Fitting a minibinder to a YqaJ viral recombinase domain-containing protein

The surface that our binder covered was a patchwork of helix, strand and loop on a YqaJ viral recombinase domain-containing protein. It offered a tryptophan, a tyrosine and several aliphatic side chains, set among polar and charged neighbours. Against it we had a three-helix minibinder of 64 residues. Every structure here came from a model, and every effect on binding was predicted from those structures rather than measured.

The target sequence was: MKGTLIKRASSLDAVSIESPMTGLGIPDVNYTHGWIECKALKAWPKGAEANPVRFPHAWTKEQQVWGYRREKRGGISLVCCKVSSTWFFFSATTLKVNNLWDNMTRPEMYQWSLKVFEKSLPQKELCEFLKSPYQI

The starting binder was: MSVEEEFKKLEKEARELYEKAEKEGNNEIAFLAKILLNLIKNAPPDDEEALKSLEKFFEKIKKQ

Predicted structure:
Amino acid sequence: MKGTLIKRASSLDAVSIESPMTGLGIPDVNYTHGWIECKALKAWPKGAEANPVRFPHAWTKEQQVWGYRREKRGGISLVCCKVSSTWFFFSATTLKVNNLWDNMTRPEMYQWSLKVFEKSLPQKELCEFLKSPYQI
Amino acid sequence: MSVEEEFKKLEKEARELYEKAEKEGNNEIAFLAKILLNLIKNAPPDDEEALKSLEKFFEKIKKQ
């Protein structure tokens, strides 16, 4: 999942950040324009239409604060969730302000995403999004 | 008023807030309003639950 993201965004120098400072909340992926925190599930859990989807290693408070702080200061800090074959991209601030960290049903994941990619992660469209993810 | 008409009203109000925040240099409110406009654009036009959630977000933005 993270490897696919890095490969498809390689023209933006996307790299995995392997940091001994994991307690600082630094996101998994850095690229030319910002940061992306990544989580994945192989399948939609039963009841996801009505109950929040929970990720096995949920976001720490430090991860939630880090992304919010970056966006508040004008940076790009995205949260990418892959569930089954679907890729969801969120603003870290949206998740904080609306109490959505690890607290969204499947319909809410679609509603609150800045961008959704179904079945594949197309390189051209992904890179266009990553350069200007907050565009109207 | 229909859900679709309420979405158009919300979009108009959010755009007015965005333009005002941009003009005043209020970068935090401008950013949040821009995100809200993106989410409104992506929402199905008849989705009442989405509308209610985005109206709550708009109210939170105004309190920033």

The binder's second helix supplied much of the interface. Its Phe31 lay against target Glu71, Thr93 and Tyr134, and the following turns ran past target Leu114 and Ile136. The third helix covered target Trp112, with binder Phe57 also reaching target Val97 and Asn98. Each mutant was made from, and compared with, the best design so far, which I will call the reference.

Carrying Lys34Arg, the binder formed a predicted interaction with the target that roughly matched that of the starting design. Lysine and arginine, both long and positively charged, lay along target Tyr134 and Ile136 from this second-helix position. The reference kept its lysine.

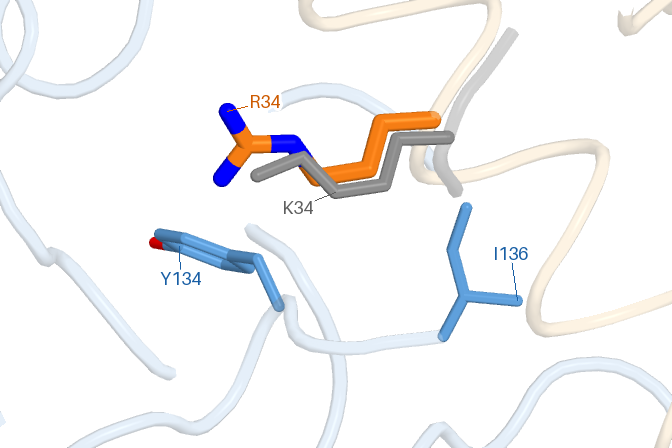
Lys34Arg beside target Tyr134 and Ile136, with the old side chain in gray, the new one in orange and target residues in blue. Throughout, dashed lines are the polar contacts of just the one model drawn; only those that persist from model to model count as bonds in the text.

For Asn27Gly, Ile35Leu and Ser53Gly together, the predicted outcome was a gain of affinity. On the second helix, Ile35 had touched target Leu114 and Tyr134; leucine kept the tyrosine and met target Ser91 and Thr93 instead of Leu114. Binder position 27 had no lasting contact either way, and on the third helix Gly53 only grazed target Gln111 and Trp112, where serine had rested on the tryptophan. Leucine's different branching may have fitted better, but none of these changes was tested alone. All three went into the new reference.

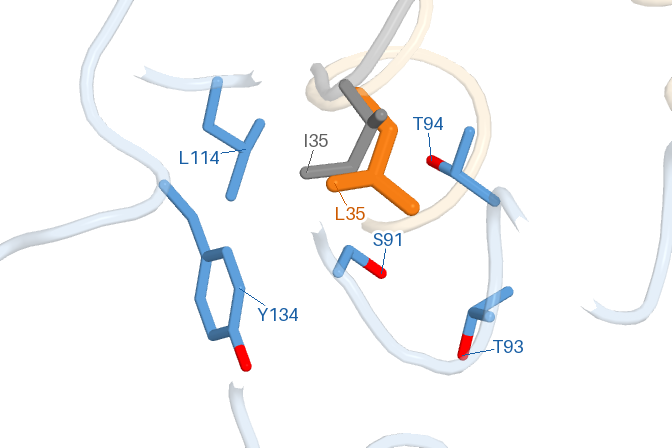
Ile35Leu among target Ser91, Thr93, Leu114 and Tyr134.

On this new background, Lys34Arg was expected to leave the binder about as able to bind the target. Arginine stayed against target Tyr134 and let go of Ile136 at no apparent cost. The change was not kept.

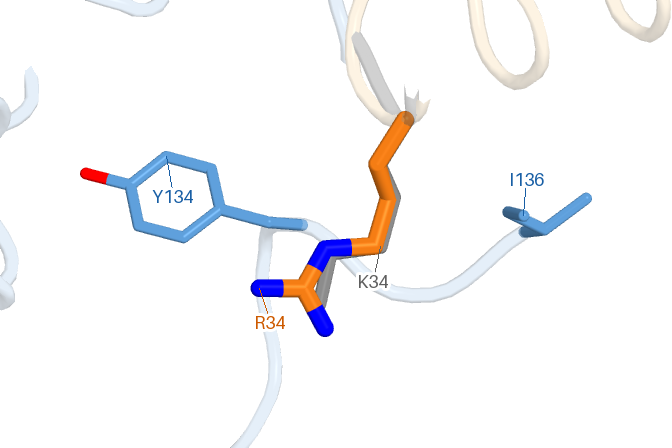
Lys34Arg with target Tyr134 and Ile136.

What Phe31Tyr, Asn38Phe and Leu54Gln produced was far weaker predicted binding. The model could not place this mutant reliably, so we had only the old contacts to go on. Binder Phe31 had nestled by target Tyr134, binder Asn38 had hydrogen-bonded to the backbone of target Gln135, and binder Leu54 had covered target Trp112. An added hydroxyl, a bulky ring or a polar amide could each have disturbed its site, and the reference stood.

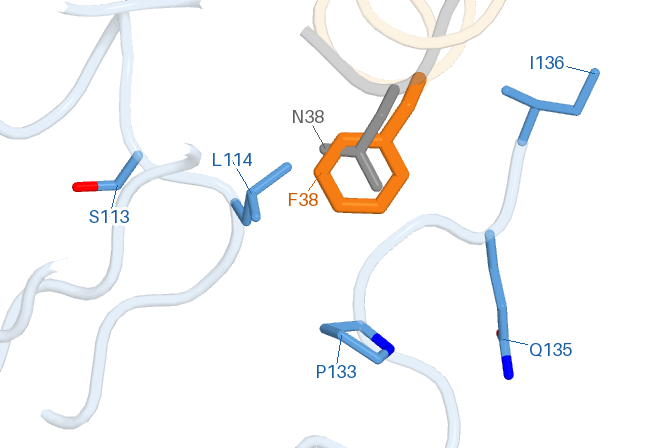
Asn38Phe near target Leu114, Gln135 and Ile136.

Our model suggested that Leu32Asn, Glu49His and Ala50Ser had little effect on recognition of the target. On the third helix, His49 made a hydrogen bond to target Glu108, where glutamate had only brushed target Gln111, and Ser50 added a hydrogen bond to Gln111 while preserving alanine's contact with it. Binder position 32 still just skimmed target Thr93. New hydrogen bonds may bring little when they merely replace bonds to water. None of these changes was carried forward.

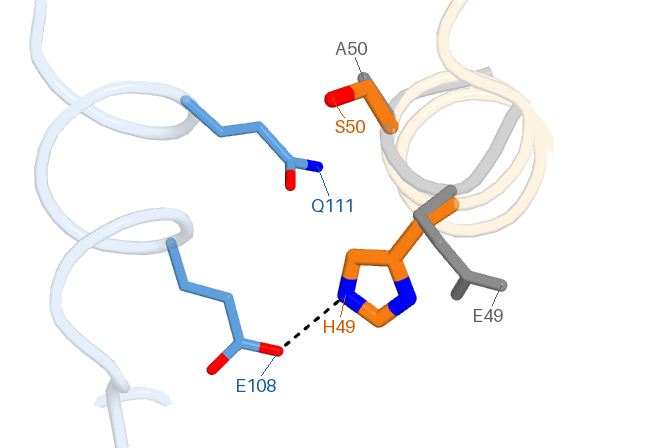
Ala50Ser and Glu49His facing target Glu108 and Gln111.

With Phe57Leu, the binder formed a modelled interaction far weaker than that of the reference. The phenylalanine on the third helix had spanned target Val97, Asn98 and Trp112, and leucine hardly reached any of them. Binder Lys60 also lost its packing against target Val97. Being hydrophobic was apparently not enough without the ring's reach and flat face, and Phe57 stayed.

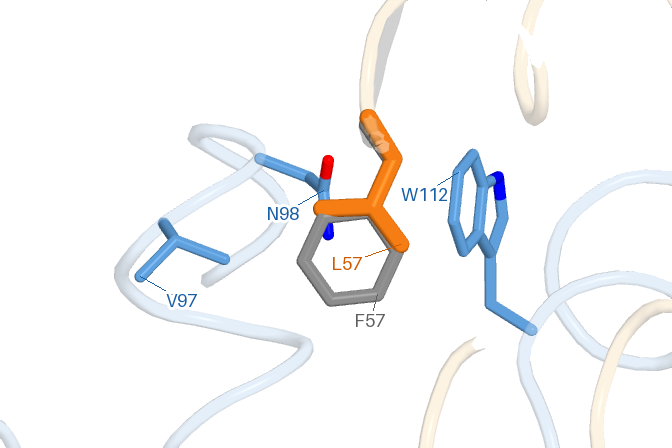
Phe57Leu with target Val97, Asn98 and Trp112.

For Phe31Ala, Lys34Arg and Glu49Thr, the prediction was a large loss of affinity. Alanine held none of the ring's contacts with target Glu71, Thr93 and Tyr134, while the other two positions touched what they had before. Since Lys34Arg alone had been neutral, the missing ring was the likeliest cause, although this mutant did not isolate it. The reference was unchanged.

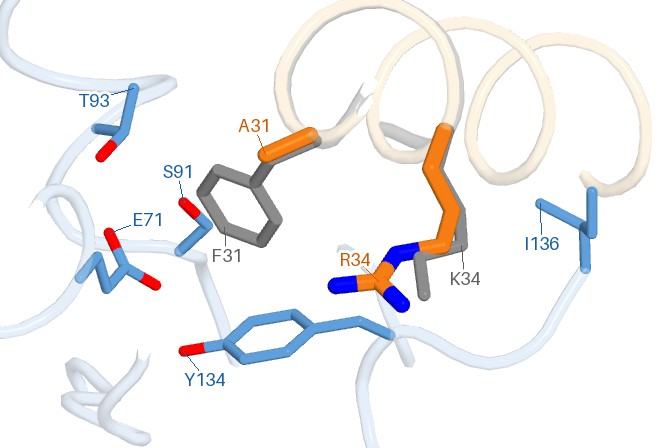
Lys34Arg and Phe31Ala beside target Glu71, Thr93, Tyr134 and Ile136.

The Leu37Phe mutant was predicted to be less able to bind the target. Both side chains leaned on target Ile136 from the second helix, so the contacts did not explain the loss. Leucine was retained.

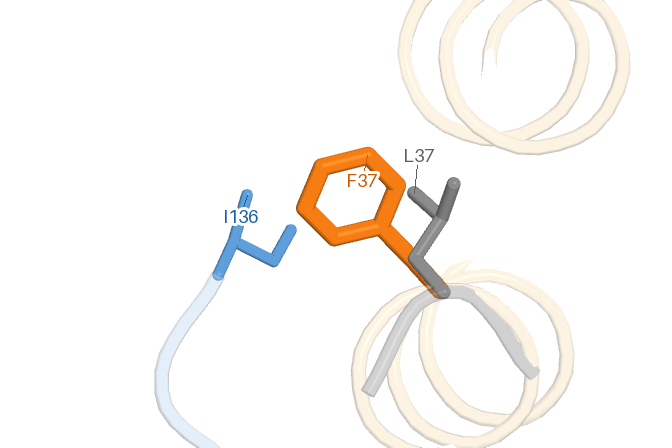
Leu37Phe next to target Ile136.

What Phe31Met produced, in the model, was weaker binding. Methionine still reached target Glu71 and Tyr134 but no longer Thr93. This single change showed that position 31 mattered in its own right, perhaps because a flexible chain filled the site less fully than the phenyl ring. The reference kept Phe31.

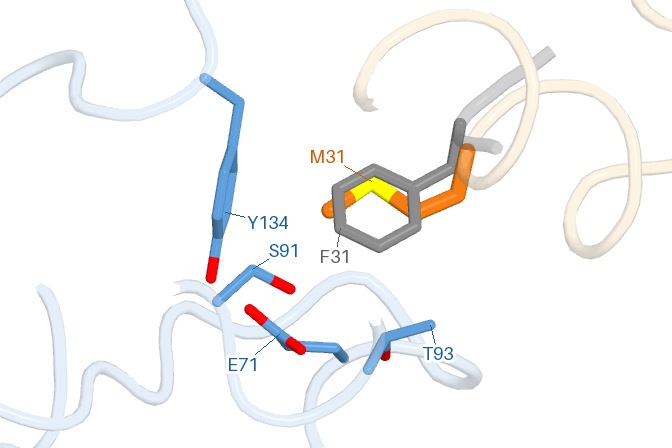
Phe31Met among target Glu71, Ser91, Thr93 and Tyr134.

Our model suggested that Met1Pro, Phe31Arg and Glu49Val severely hindered recognition of the target. No dependable arrangement of the complex emerged. In the reference, binder Met1 had made no stable contact and binder Glu49 only a marginal one, so suspicion fell on putting a charge where the ring had met target Thr93 and Tyr134. That remained an inference, and the mutant was dropped.

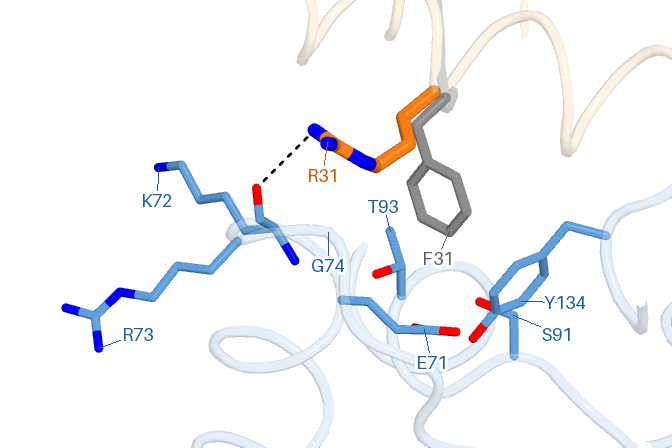
Phe31Arg with target Glu71, Lys72, Thr93 and Tyr134.

Carrying Glu28Tyr, Lys34Glu and Asn38Tyr, the binder had a computed interaction much weaker than the reference's. Its position on the target was again uncertain. These second-helix changes removed an acid beside target Lys72, reversed a charge beside target Tyr134 and Ile136, and put a large ring beside target Leu114. Any of them could have contributed, and none was kept.

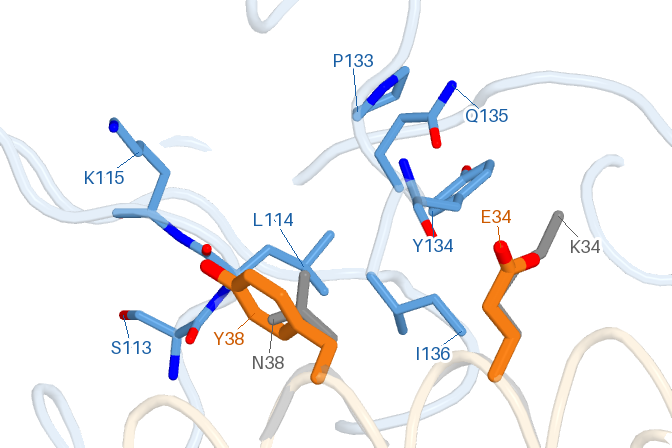
Asn38Tyr and Lys34Glu, laid onto the reference's pose, near target Leu114, Tyr134, Gln135 and Ile136.

For Asn38Val, the predicted outcome was a gain of affinity. Asparagine had touched target Leu114 and hydrogen-bonded to the backbone of target Gln135. Valine gave up that bond and settled against both Leu114 and Ile136 of the target. A compact nonpolar side chain probably suited these aliphatic neighbours, and it would be easier to strip of water than an amide. Phenylalanine and tyrosine may have been too large here, though they had appeared only alongside other changes. This mutant became the reference.

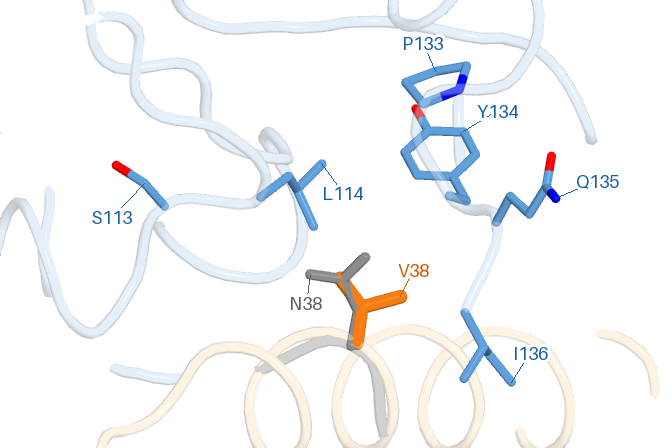
Asn38Val beside target Leu114, Gln135 and Ile136.

With Val38 in place, Lys34Arg was expected to leave the binder about equally able to bind. Arginine reproduced lysine's contacts with target Tyr134 and Ile136, so the two once more looked interchangeable, and lysine stayed.

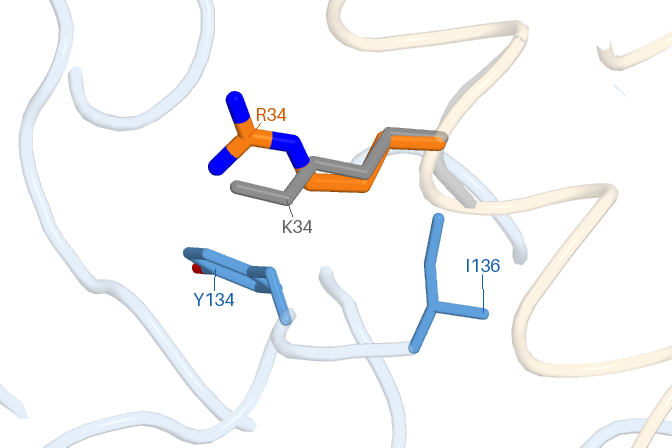
Lys34Arg alongside target Tyr134 and Ile136.

What Leu39Arg produced was much weaker computed binding. Leucine had reached from the second helix onto target Trp112, and with arginine the model found no trustworthy placement. Arginine can stack on tryptophan, but here the longer, charged side chain presumably lacked room or access to water. Leu39 remained.

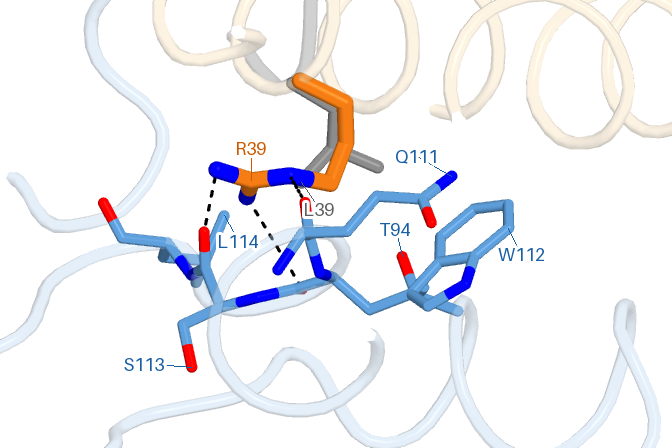
Leu39Arg near target Thr94, Trp112 and Leu114.

Our model suggested that Glu11Arg, Phe31Asn and Leu32Val greatly hindered recognition of the target. Binder position 11, on the first helix, had no consistent contact before or after, and position 32 stayed at the margin. Binder Asn31 lost target Thr93 and Tyr134 and merely brushed target Glu71, Lys72 and Gly74. This pointed to the ring again, without isolating it, and the reference held.

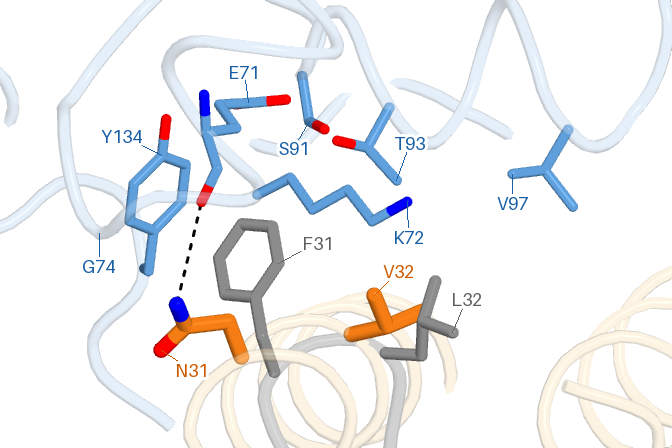
Phe31Asn and Leu32Val with target Glu71, Lys72, Thr93, Val97 and Tyr134.

Carrying Asn42Lys, the binder formed a predicted interaction about equal to the reference's. Late in the second helix, asparagine had hydrogen-bonded to the backbone of target Ser113 and Leu114. Lysine bonded to the backbone of target Tyr110 and Ser113 and lay along Ser113 and Leu114. One way of holding the backbone seemed as good as the other, and the change was not adopted.

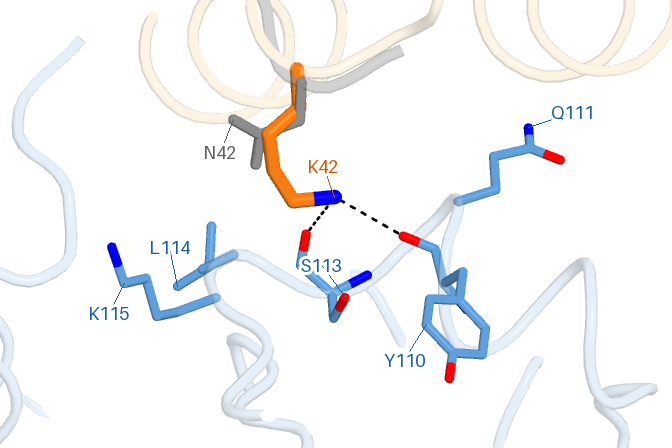
Asn42Lys beside target Tyr110, Ser113 and Leu114.

The best design overall therefore carried Asn27Gly, Ile35Leu, Asn38Val and Ser53Gly. It was predicted to bind far better than the start, with a confidently modelled interface.

Its sequence was: MSVEEEFKKLEKEARELYEKAEKEGNGEIAFLAKLLLVLIKNAPPDDEEALKGLEKFFEKIKKQ

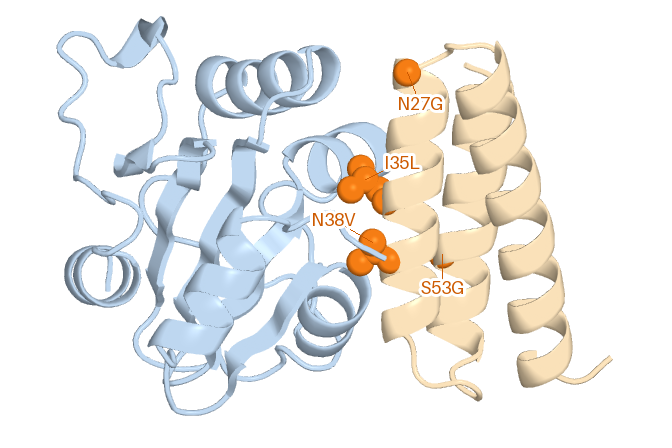
The whole final complex, with the target in pale blue, the binder in pale orange and the side chains that differ from the start as orange spheres.

So what did this target want? The predictions favored two phenylalanines on the binder, Phe31 against target Glu71, Thr93 and Tyr134, and Phe57 against target Val97, Asn98 and Trp112. Between them they favored aliphatic side chains: binder Val38 against target Leu114 and Ile136, binder Leu37 on target Ile136, and binder Leu39 on target Trp112. Binder Leu35 and Leu54 completed that face, though neither was tested alone. Around it, binder Glu28 formed a salt bridge with target Lys72, and binder Asn42 and Lys60 held the target's backbone. The polar positions allowed some freedom, with arginine tolerated at binder position 34 and lysine at 42, while the mutant with extra hydrogen bonds from 49 and 50 gained nothing. The predictions argued against shrinking either phenylalanine, enlarging Leu37 to a ring, or putting a charge in place of Leu39.